User: My target is an Hpt domain protein from Rosistilla: MSELPKDDKPWIDRLGECTGNHHESMVAVAEGLVMELPDVSQRLRVAIAGGTPKEIERYGHTLKSCLKYVSSGDEVALAEEIERCGRESRVSDAVALYDQLQPTVQAWQDRVQQWLDRQ

My starting nanobody is: DVQLVESGGGSVQAGGSLRLSCAASGKTDDIETMGWFRQAPGKEREGVAAGLVGGTSTYYADSVKGRFTVSLDNAENTVYLQMNSLKPEDTALYYCAAADLFIFRSLKPSLWAYWGQGTQVTVSS

Where do they meet?

Reply: On a helical face of the target. With each chain numbered sequentially, the binder's CDR3 sets F102 against target G32, L33, E36, C66 and Y69, while CDR2 reaches target E36, R58 and Y59. All structures here are model-generated, and binding effects are predicted from them, not measured.

User: What does F104K do in CDR3?

Reply: Predicted binding is weaker. Binder F104 rests against target E36, and although lysine could pair with that acid, the mutant cannot be placed reliably. Losing the ring may be the cost. The starting design remains the parent sequence, on which edits are made.

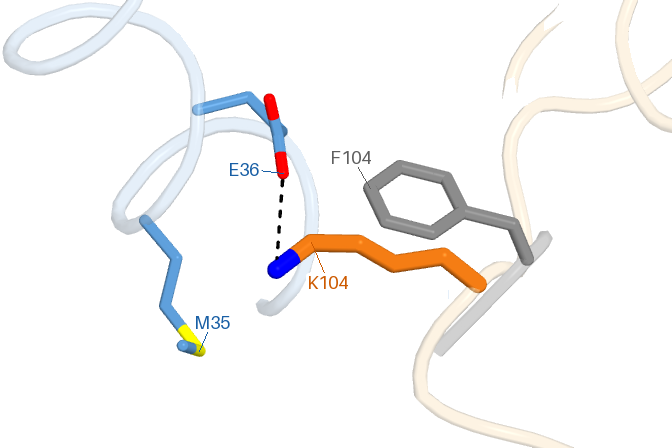
F104K near target M35 and E36, with the old side chain gray, the new one orange and target residues blue. In every panel, a dashed line is a polar contact in that particular model; a bond that most other predictions lack is treated as absent in the text.

User: And L101R with F102M?

Reply: This mutant comes out ahead in the prediction and becomes the parent sequence. R101 keeps touching target T19, hydrogen-bonds to its backbone and reaches V29. Flexible, nonpolar M102 retains target L33, C66 and Y69. Binder E32 and G55 also gain hydrogen bonds to target Y69 and R58, respectively. Neither edit can be credited alone.

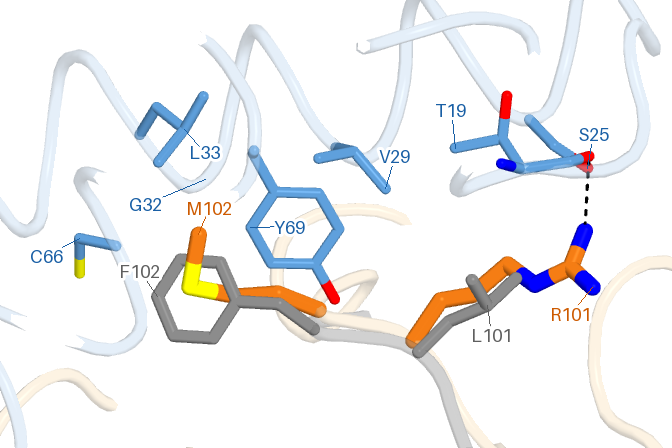
L101R and F102M among target T19, V29, L33, C66 and Y69.

User: What about G54E, G55S, S57R and F104W?

Reply: By the model, it is less likely to bind, so the edits are dropped. S55 and R57 make polar contacts with target E36, and W104 keeps target G32 and M35. However, E54 loses glycine's backbone hydrogen bond to target T62, one possible cost among four edits.

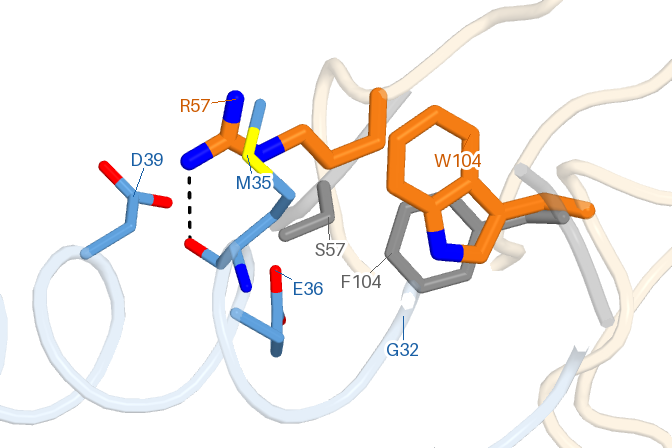
S57R and F104W beside target G32, M35, E36 and D39.

User: Suppose S57R comes with T56I instead?

Reply: That pair comes out behind in the prediction. I56 trades a hydrogen bond to target D39 for packing against V40, Y59 and T62, while R57 forms salt bridges with target E36 and D39. The binder shifts and its M102 leaves target L33, so the rearrangement may outweigh the new charge pairs.

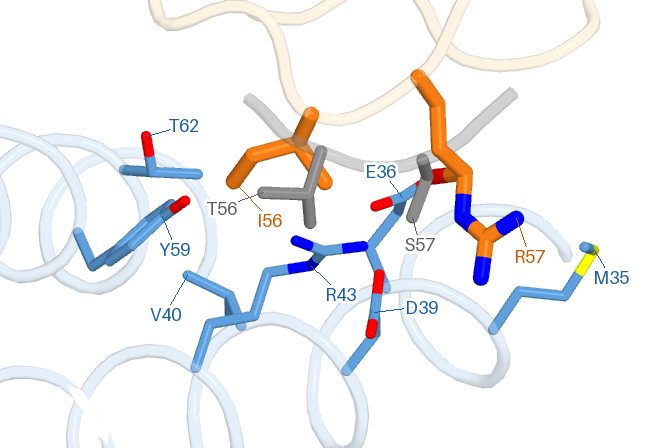
T56I and S57R with target E36, D39, V40, R43, Y59 and T62.

User: How do G54S and S106E fare?

Reply: They weaken predicted binding. S54 still hydrogen-bonds to target T62, and E106, like serine, only grazes target A28. The binder moves, and its R101 loses packing against target T19 and V29, which may explain the decline.

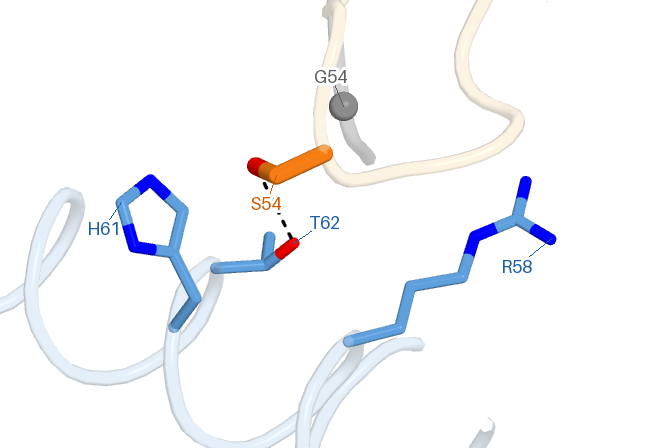
G54S near target R58, H61 and T62.

User: What happens with E32D and T58S?

Reply: The model makes binding less likely. In CDR1, the shorter D32 hydrogen-bonds to target S65 instead of Y69, while S58 loses a faint contact with target M35. Binder R101 also leaves target T19. Reduced reach at position 32 is a plausible but unisolated cause.

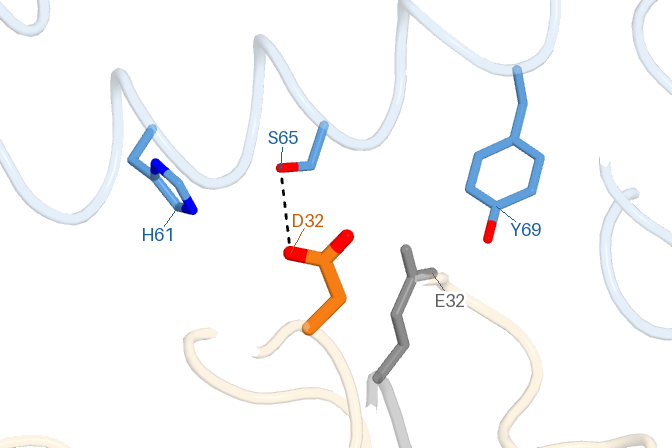
E32D with target H61, S65 and Y69.

User: And R105A?

Reply: Predicted binding is stronger, and the edit joins the parent sequence. A105 still touches target E31 but releases M35, which binder Y59 now contacts. Removing a bulky, charged side chain may let the binder settle around that methionine.

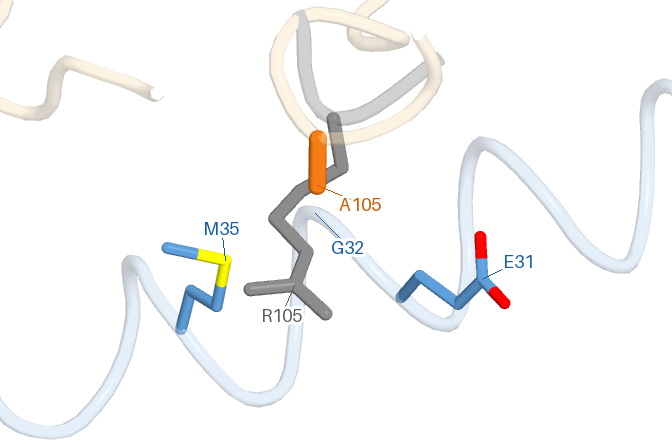
R105A beside target E31, G32 and M35.

User: What does M102L do?

Reply: It falls behind in the prediction, so methionine stays. Leucine keeps target G32, L33 and Y69 but misses C66, perhaps because its branched side chain is shorter.

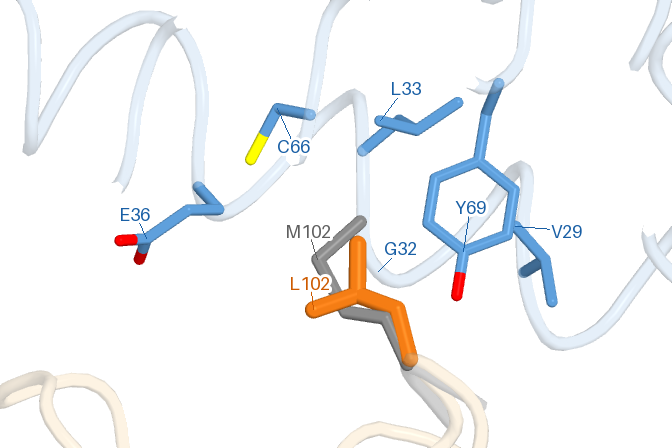
M102L among target G32, L33, C66 and Y69.

User: How about E32Q?

Reply: Predicted binding is essentially unchanged, and the parent sequence keeps E32. Glutamine preserves the hydrogen bond to target Y69, suggesting that the charge is dispensable.

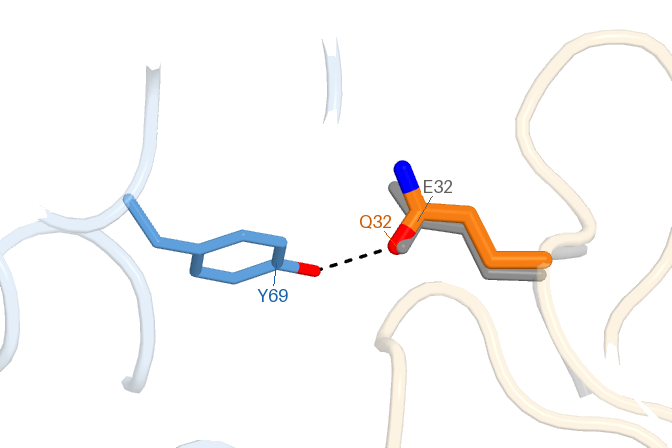
E32Q beside target Y69.

User: And F104Y?

Reply: This mutant is far less likely to bind, by the model, and is set aside. Tyrosine hydrogen-bonds to target E36 and keeps M35 but loses G32. Binder G54 and R101 also lose contacts with target T62 and V29, respectively. Accommodating the hydroxyl may disturb the fit in this parent sequence.

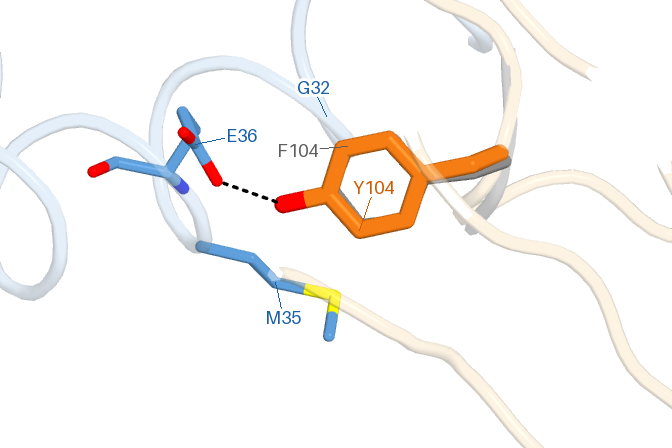
F104Y with target G32, M35 and E36.

User: What if R101L restores the original leucine?

Reply: It comes out ahead in the prediction and is kept. Leucine touches target T19 without arginine's hydrogen bond or V29 contact, so the contacts do not explain the gain. The result hints that F102M drove the earlier paired improvement.

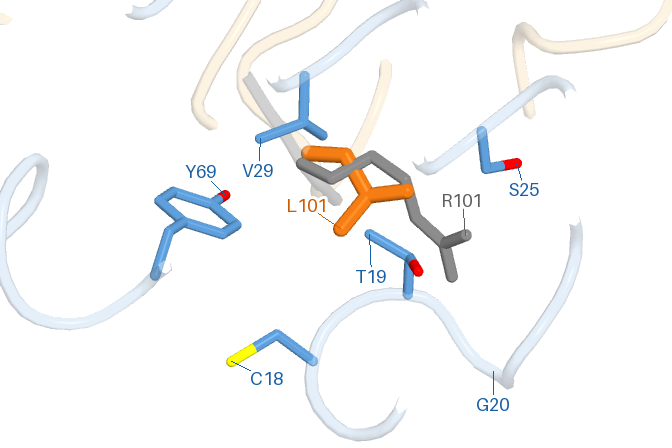
R101L near target T19 and V29.

User: What about M102L, F104Y, S110N and A113S together?

Reply: Predicted binding is stronger, and all four enter the parent sequence. L102 again misses target C66, Y104 hydrogen-bonds to target E36, N110 gains a hydrogen bond to target E24, and S113 makes no lasting contact. Binder S57 takes over target D39 from binder T56, while I103 and A105 gain packing against target V29 and M35, respectively.

M102L and F104Y each did harm alone, so their effects appear to depend on context. Their pairing, the other two edits or the restored L101 could make the difference.

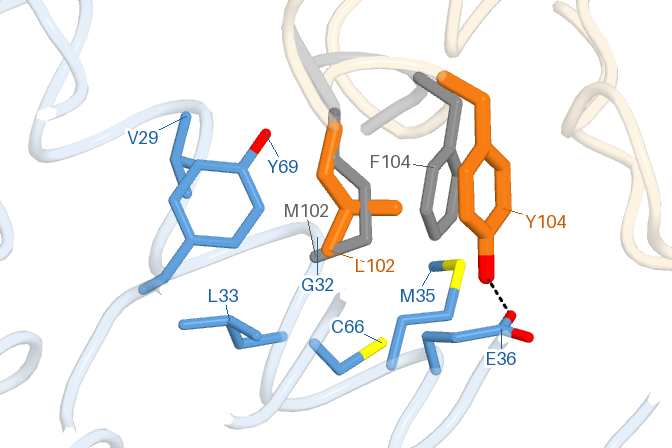
M102L and F104Y among target G32, L33, M35, E36, C66 and Y69.

User: How do L52G, Y59I, I103Y and L111V fare?

Reply: They come out far behind in the prediction. In the parent sequence, L52 lies against target E36, binder Y59 against target M35, I103 against target A28 and V29, and L111 against target E24. The mutant has no dependable docking, possibly because so much packing changes at once.

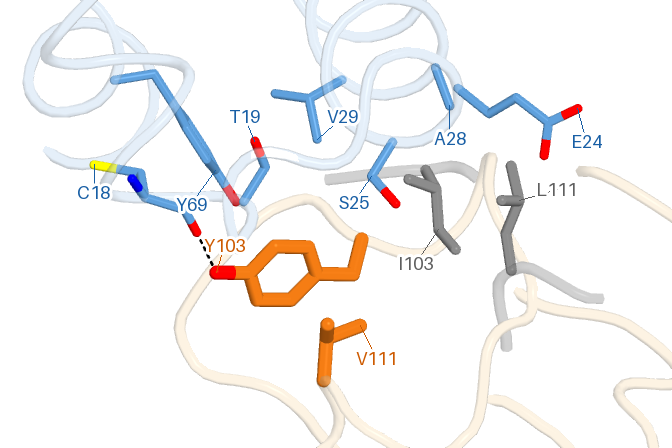
I103Y and L111V near target E24, A28 and V29.

User: And Y104A?

Reply: Predicted binding is much weaker. Alanine gives up tyrosine's contacts with target M35 and E36, and neighboring binder residues I103 and A105 lose packing too. The ring seems to support this whole stretch of CDR3.

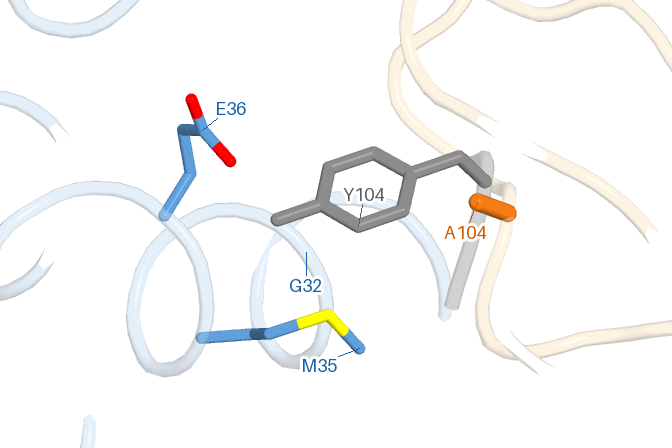
Y104A beside target G32, M35 and E36.

User: What does S57P do?

Reply: By the model, binding becomes far less likely. S57 hydrogen-bonds to target E36 and D39, whereas the mutant finds no convincing placement. Proline lacks both a hydroxyl and a backbone NH to donate to those acids, and may also distort CDR2.

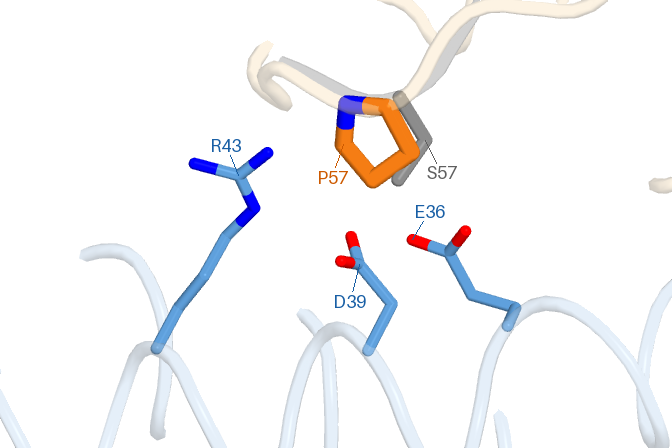
S57P near target E36, D39 and R43.

User: Which design is best overall?

Reply: The one carrying F102L, F104Y, R105A, S110N and A113S, with far stronger predicted binding than the start: DVQLVESGGGSVQAGGSLRLSCAASGKTDDIETMGWFRQAPGKEREGVAAGLVGGTSTYYADSVKGRFTVSLDNAENTVYLQMNSLKPEDTALYYCAAADLLIYASLKPNLWSYWGQGTQVTVSS

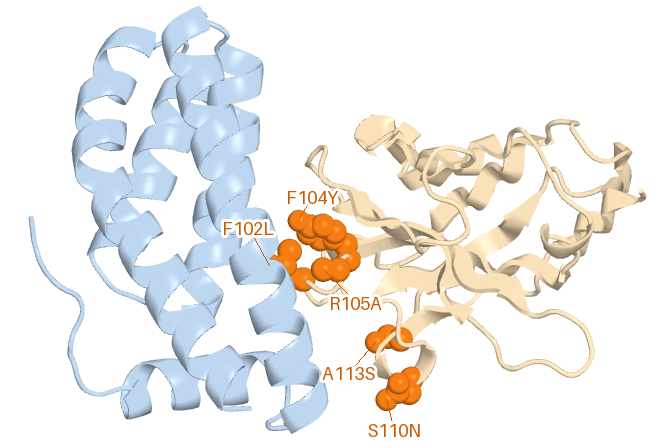
The final complex, with the target pale blue, the binder pale orange and side chains that differ from the start as orange spheres.

User: So what does this target want from a binder?

Reply: The predictions favor a largely nonpolar CDR3 stretch across the helices: leucine at 101 against target T19, methionine or, in a suitable context, leucine at 102 against target L33 and Y69, and I103 against target A28 and V29. Beside target M35 and E36, they favor a ring at 104, phenylalanine or tyrosine depending on the surrounding edits, followed by a small residue at 105.

Around that core, the favored design places hydrogen-bonding side chains: S57 for target E36 and D39, N110 for target E24, and E32 for target Y69, where glutamine serves about equally.

The predictions argue against lysine or alanine at 104 and proline at 57. Mutants that replace G54, introduce R57 or change the packing residues 52, 59, 103 and 111 also fall behind, though those edits appear only in combinations.